# Fitting a minibinder to a bacterial superoxide dismutase

How can a small helical protein grip a surface that mixes nonpolar side chains, charges and backbone groups? Burying the nonpolar parts is rewarding, but polar groups that lose their water need new partners. Here the surface belongs to a Rhodospirillaceae bacterium protein listed as superoxide dismutase, possibly one domain of it, and the binder has 87 residues.

Target sequence: MKILAISKRPPGATADRLAALAVDEAARVWALQCEGTIREIYFCAERPAAVVILECADGDEARDILATLPMVEAGVLDFDILPLQPFDHYERLFRDEFKR

Starting binder: SNYFFRLLRRGQIEHALQHFLQQLALVMRELKREEGATDAELARAARRLAREALAEFLREDPSPAAREAARQFEERFERFVEIIYER

Predicted starting complex, target first:
């Protein structure tokens, strides 16, 4: 399933601590992209938040995968996890066949 | 239409890198999984793919602006390959 994850900084996540982990973080993200586990990753243009689209079984697996990121391991990054479902309005197109 | 070329023509080098890497990850997965490619082989394949894409871009648009966009992309991409595959 698709999982949306949006990063947030725990208290004490200083710029210096984040910068020290940046290369190791990029390398781990790349490995996950090559595995097909991370489908897409971006930074928000207007706030200090990363946006990740994962492909995995559920939100608990997404949390476990993201826990392998160096910044999460160090306690300087955390994620809000939002499991996704298909766009409901496309599914509704197929239900209307019973009303025609 | 080639979205990578469109981003390069617009001078959106960071977006072009993002898009190229998303596509590259799929190829790297197949090379590692299907062929057992080493990191050195993956680095060579990554560089070959980038060189070929930029050569095609410049063949379609040989303007000075396109050459500068290709140069900026290549500089960033080479740095990525060095960090990821060559330490």

All structures and outcomes come from computed predictions, compared between designs, and none is measured. Each step mutates the current lead, the best design so far, beginning with the starting binder. All mutations are in the binder.

## Step 1: L24F and F80R

Problem: What do L24F in helix 2 and F80R in helix 4 do together?

Solution: The calculation strongly disfavors them. Both original residues rest against target W30, whereas the variant has no reliable placement. A larger ring and a charge may disrupt this nonpolar cluster, though their effects cannot be separated.

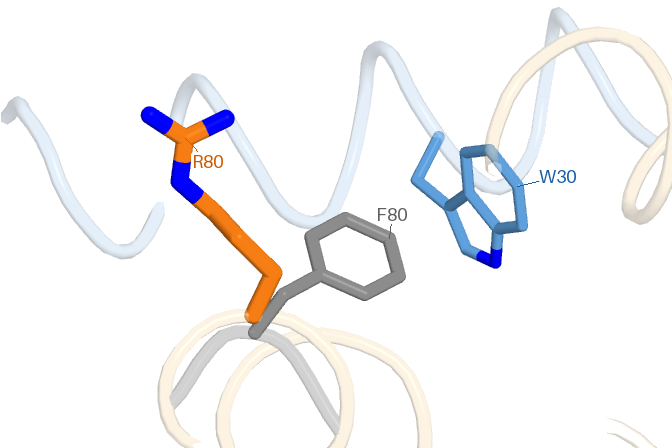
F80R is shown near target W30, with the variant overlaid on the earlier pose, the old side chain gray, the new one orange and target residues blue. Here and below, any dashes link polar atoms that lie close in one sampled model; a bond that most other predictions lack is treated as absent in the text.

## Step 2: R29G

Problem: How does R29G, removing a side chain from helix 2, fare?

Solution: The modelled interaction gets stronger, and R29G is carried forward. Arginine lies against target C34 and E35 and hydrogen-bonds to the E35 backbone; glycine only grazes C34. Lost contacts do not explain a gain, but accommodating the long, charged arginine may cost more than it returns.

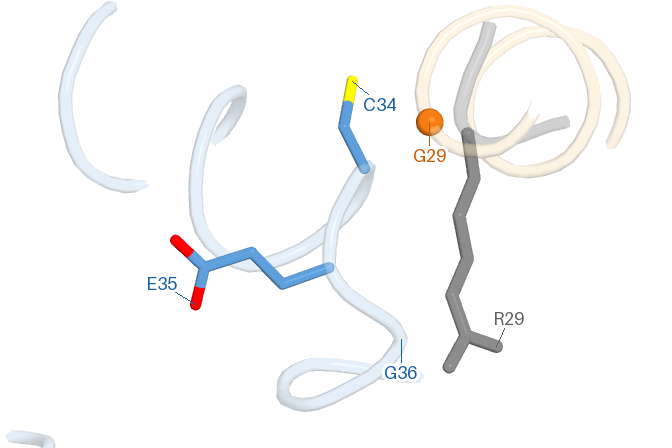
R29G is shown with target C34, E35 and G36.

## Step 3: A25S and G29M

Problem: What follows from A25S and G29M, a turn apart in helix 2?

Solution: The variant is much less likely to bind, by the model. A25 meets target W30, Q33 and C34, while serine loses C34. M29 reaches C34 and E35, binder M28 gains C34, and binder R33 bonds to the E35 backbone. A hydroxyl in a nonpolar spot, or renewed bulk at 29, may outweigh these additions.

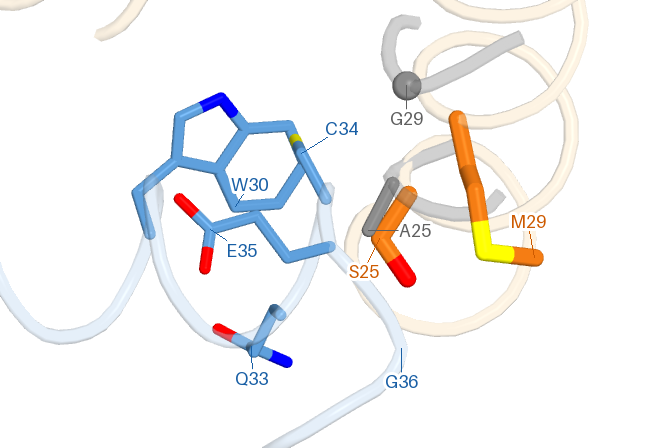
A25S and G29M are shown with target W30, Q33, C34, E35 and G36.

## Step 4: A25G and G29R

Problem: What if A25G accompanies G29R?

Solution: The modelled interaction gets much weaker. G25 merely brushes target W30 and C34, although binder M28 gains C34. R29 recovers its old contacts but sits near the like charge of target R39. Repulsion and the missing alanine methyl could both contribute.

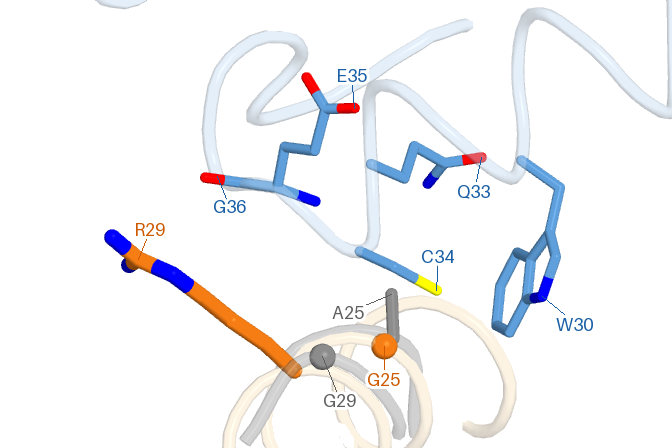
A25G and G29R are shown with target W30, Q33, C34, E35 and G36.

## Step 5: R33K and F80V

Problem: How do R33K in helix 2 and F80V in helix 4 compare with the current lead?

Solution: They are heavily disfavored by the calculation. Binder R33 hydrogen-bonds to the target C34 backbone and F80 touches W30; neither replacement keeps a steady contact. Binder M28 gains W30, but Q22 loses target Y42 and I84 loses target A27. Both shorter side chains may lack reach.

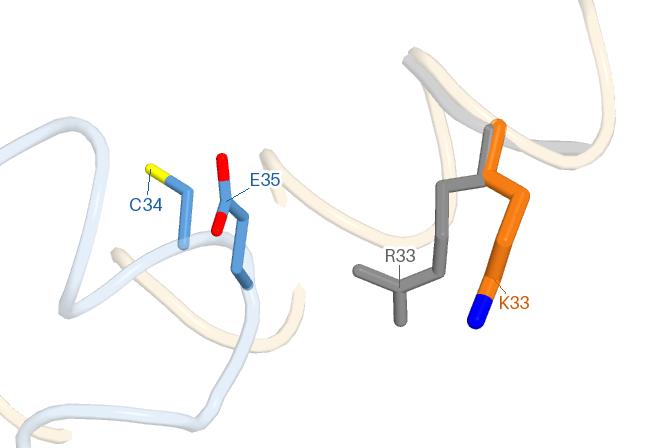
R33K is shown with target C34 and E35.

## Step 6: L26P and R87M

Problem: What comes of L26P in helix 2 with R87M at the C-terminus?

Solution: The calculation favors the pair, and both join the current lead. Position 26 trades a glancing contact with target R39 for one with C34, and neither residue at 87 steadily meets the target. Proline might bend the helix usefully, but the contacts leave this gain unexplained.

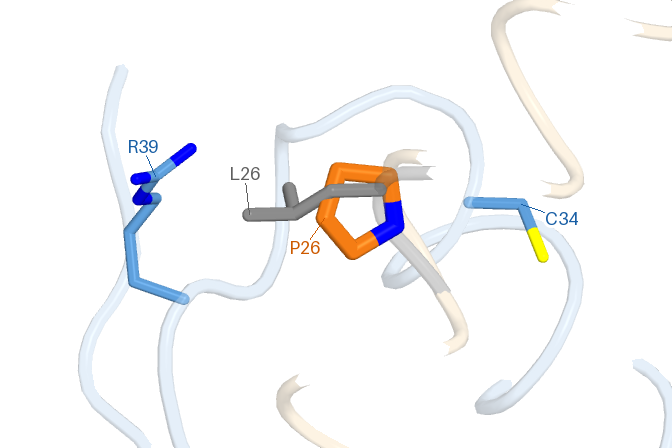
L26P is shown with target C34 and R39.

## Step 7: F80M and I84E

Problem: How does helix 4 take F80M and I84E?

Solution: Predicted binding weakens sharply. Position 80 still touches target W30, and 84 still touches A27 and W30. The chemistry probably matters: a flexible chain replaces a flat ring, and a carboxylate, costly to strip of water, faces nonpolar groups.

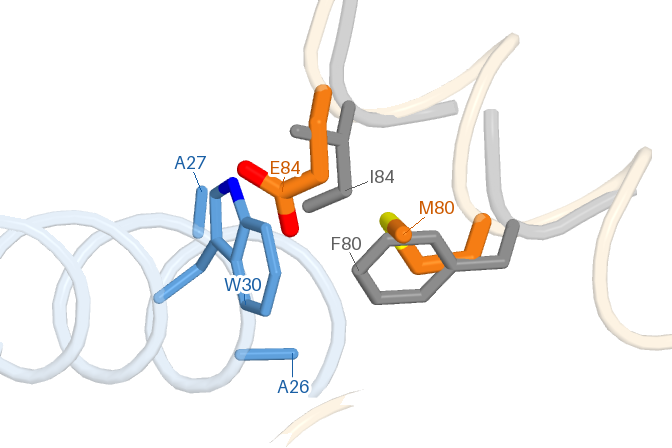
I84E and F80M are shown with target A26, A27 and W30.

## Step 8: Y85W

Problem: What does Y85W, exchanging aromatic residues in helix 4, do?

Solution: By the model, binding becomes far less likely. Tyrosine hydrogen-bonds to target W30, whereas tryptophan just leans against it. New contacts from binder Q22 to target E40 and binder M28 to W30 do not compensate, suggesting that the hydroxyl matters.

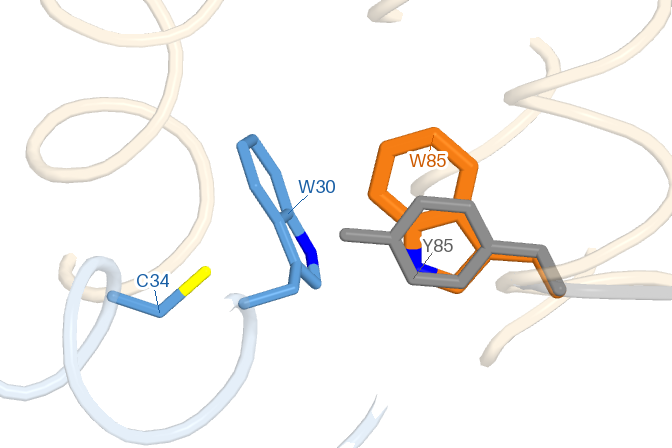
Y85W is shown with target W30 and C34.

## Step 9: A25W and F80W

Problem: What happens with two tryptophans, A25W and F80W?

Solution: The calculation strongly disfavors them. W25 keeps alanine's partners, adds target G36 and R39, and bonds to the R39 backbone; W80 retains W30. Binder Q22 gives up its bond to target Y42 and touches E40, so the extra bulk may shift the binder.

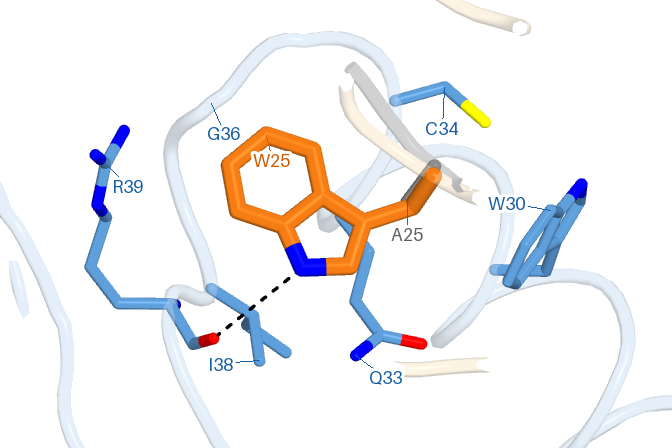
A25W is shown with target W30, Q33, C34, G36, I38 and R39.

## Step 10: Q18N and Q22T

Problem: What results from shortening two polar residues in helix 2, Q18N and Q22T?

Solution: The modelled interaction strengthens, so both are kept. N18 preserves glutamine's hydrogen bond to the target I41 backbone but leaves Y42. Position 22 loses its Y42 bond and skims target Q33, R39 and E40, while binder M28 gains W30. Shorter side chains may let the helix settle better, though neither mutation can be credited alone.

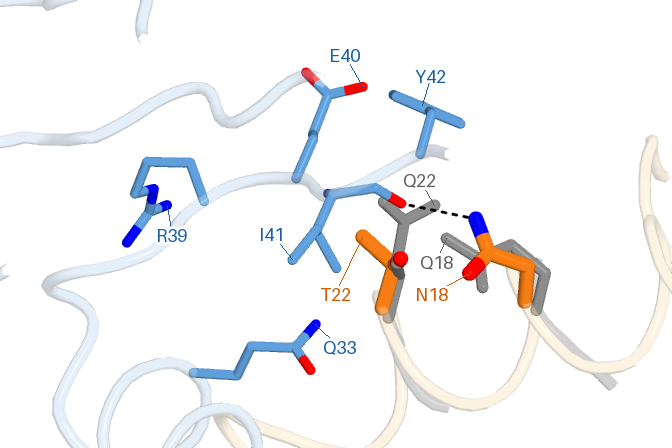
Q22T and Q18N are shown with target Q33, R39, E40, I41 and Y42.

## Step 11: T22S and A25I

Problem: How do T22S and A25I fare in helix 2?

Solution: The model makes binding much less likely. S22 loses threonine's light contacts, and I25 keeps target W30 and Q33 but loses C34. Binder N18 no longer bonds to target I41, and M28 leaves W30. The branched isoleucine may wedge the helix away.

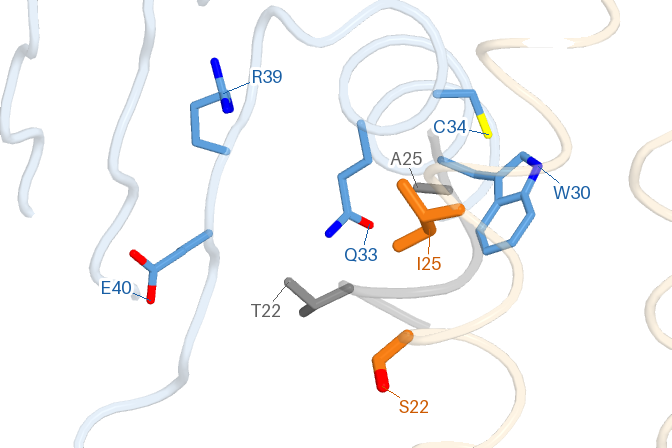
A25I and T22S are shown with target W30, Q33, C34, R39 and E40.

## Step 12: L21V and R44E

Problem: What is the effect of L21V in helix 2 with R44E in helix 3?

Solution: The modelled interaction gets weaker. Valine, like leucine, touches target W30, but binder I84 loses target A27. Position 44 has no steady contact either way. Valine may fill the space less well, although the charge reversal could also matter.

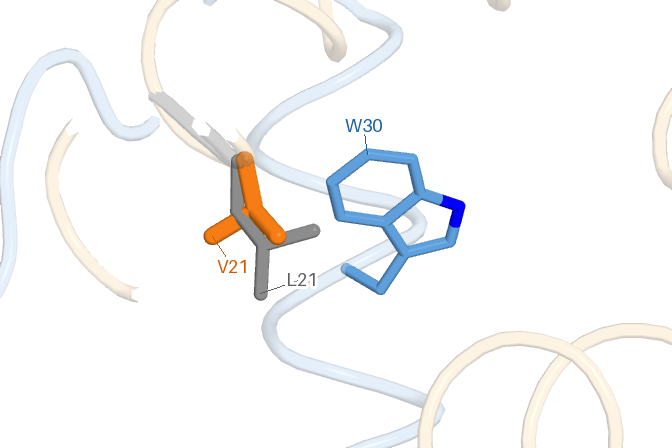
L21V is shown with target W30.

## Step 13: F80L

Problem: What does F80L do alone?

Solution: Predicted binding gets much weaker. Leucine loses phenylalanine's contact with target W30, and binder I84 loses target A27. Being nonpolar seems insufficient here; the ring's shape and reach probably support the surrounding cluster.

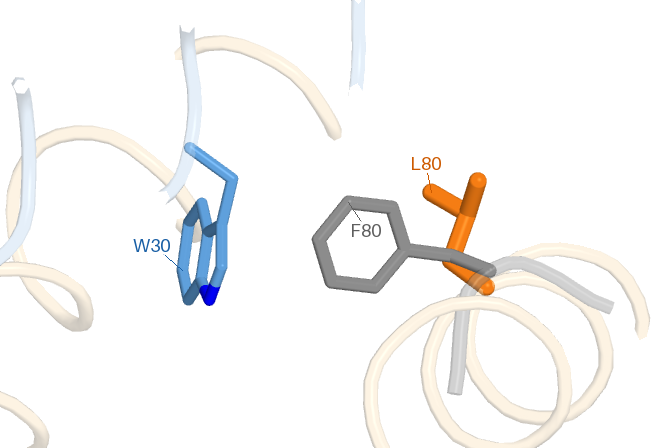
F80L is shown with target W30.

## Step 14: Y85R

Problem: How does Y85R, adding charge to helix 4, fare?

Solution: It is strongly disfavored by the calculation. The hydrogen bond to target W30 disappears, and arginine finds no steady partner. Binder M87 gains target A27 as I84 loses it. As with Y85W, the result suggests that tyrosine's hydroxyl helps position this helix.

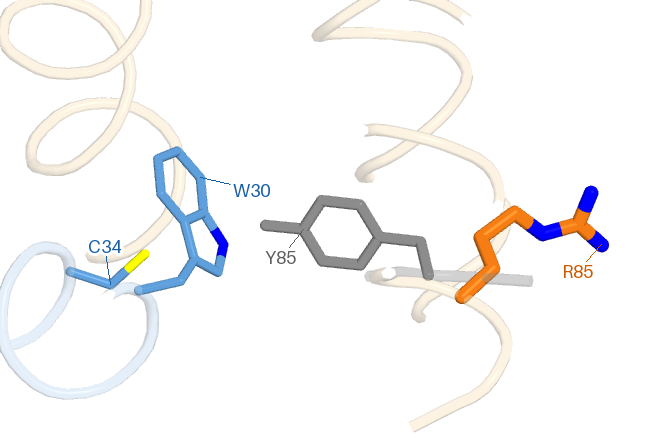
Y85R is shown with target W30 and C34.

## Step 15: A25Y

Problem: What does A25Y do alone?

Solution: The modelled interaction weakens greatly. Tyrosine retains target W30, Q33 and C34 and adds R39, including a backbone hydrogen bond, while binder N18 gains target Y42. Added contacts do not explain the loss; the ring may prevent the close approach that alanine allows.

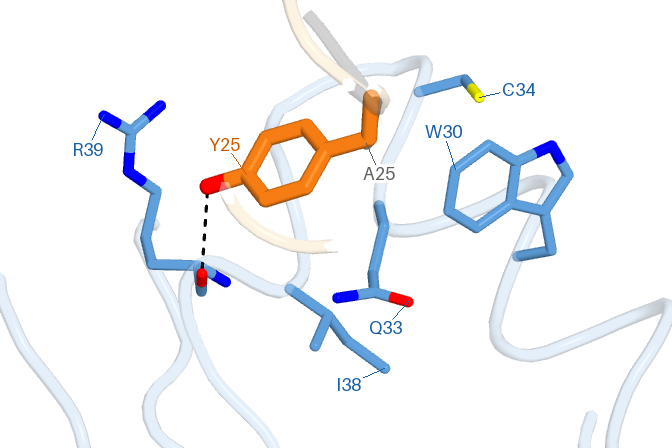
A25Y is shown with target W30, Q33, C34, I38 and R39.

## Step 16: L21Y and P26L

Problem: What follows from L21Y and P26L in helix 2?

Solution: The variant is less likely to bind, by the model. Y21 keeps leucine's contact with target W30, and position 26 moves from grazing C34 to grazing Q33, G36 and R39. Extra bulk or the removal of proline could be responsible; the contacts do not decide.

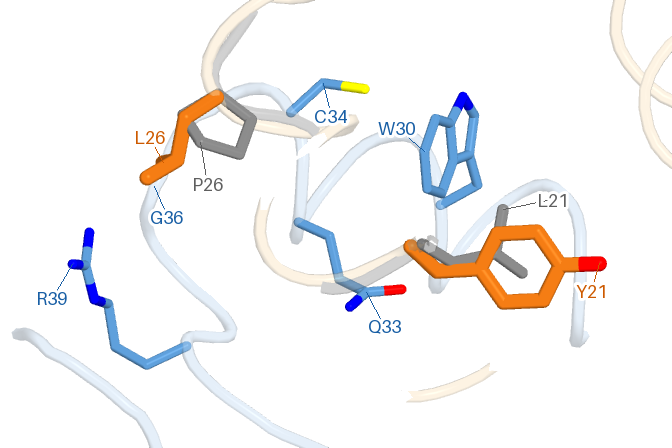
L21Y and P26L are shown with target W30, Q33, C34, G36 and R39.

## The resulting design

The best design is that of step 10, carrying Q18N, Q22T, L26P, R29G and R87M. Its modelled interaction is far stronger than the starting binder's, and its interface is confidently predicted.

Final binder: SNYFFRLLRRGQIEHALNHFLTQLAPVMGELKREEGATDAELARAARRLAREALAEFLREDPSPAAREAARQFEERFERFVEIIYEM

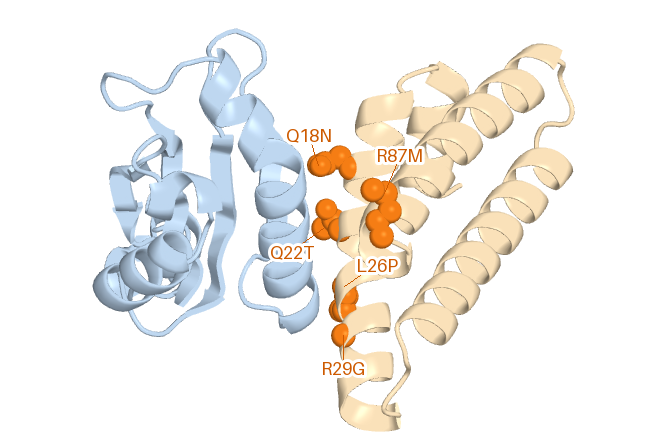
The whole final complex shows the target in pale blue and the binder in pale orange, with side chains that differ from the start as orange spheres.

## What this target wants

The predictions favor a nonpolar cradle around target W30, built from binder L21, L24, A25, M28, F80 and I84, with I84 also covering target A27. Position 25 seems to need alanine's small methyl, 80 a phenylalanine ring, and 85 a tyrosine that hydrogen-bonds to W30. The cases for leucine at 21 and 24 and isoleucine at 84 rest on paired mutations.

At the edges, binder N18 and R33 hydrogen-bond to the backbone of target I41 and C34. The calculation favors glycine at 29 over arginine, and favors N18 with T22, and P26 with M87, as pairs.

The predictions argue against bulk at 25, charge in the cradle, and replacing F80 or Y85. Extra contacts alone are a poor guide to modelled binding at this site.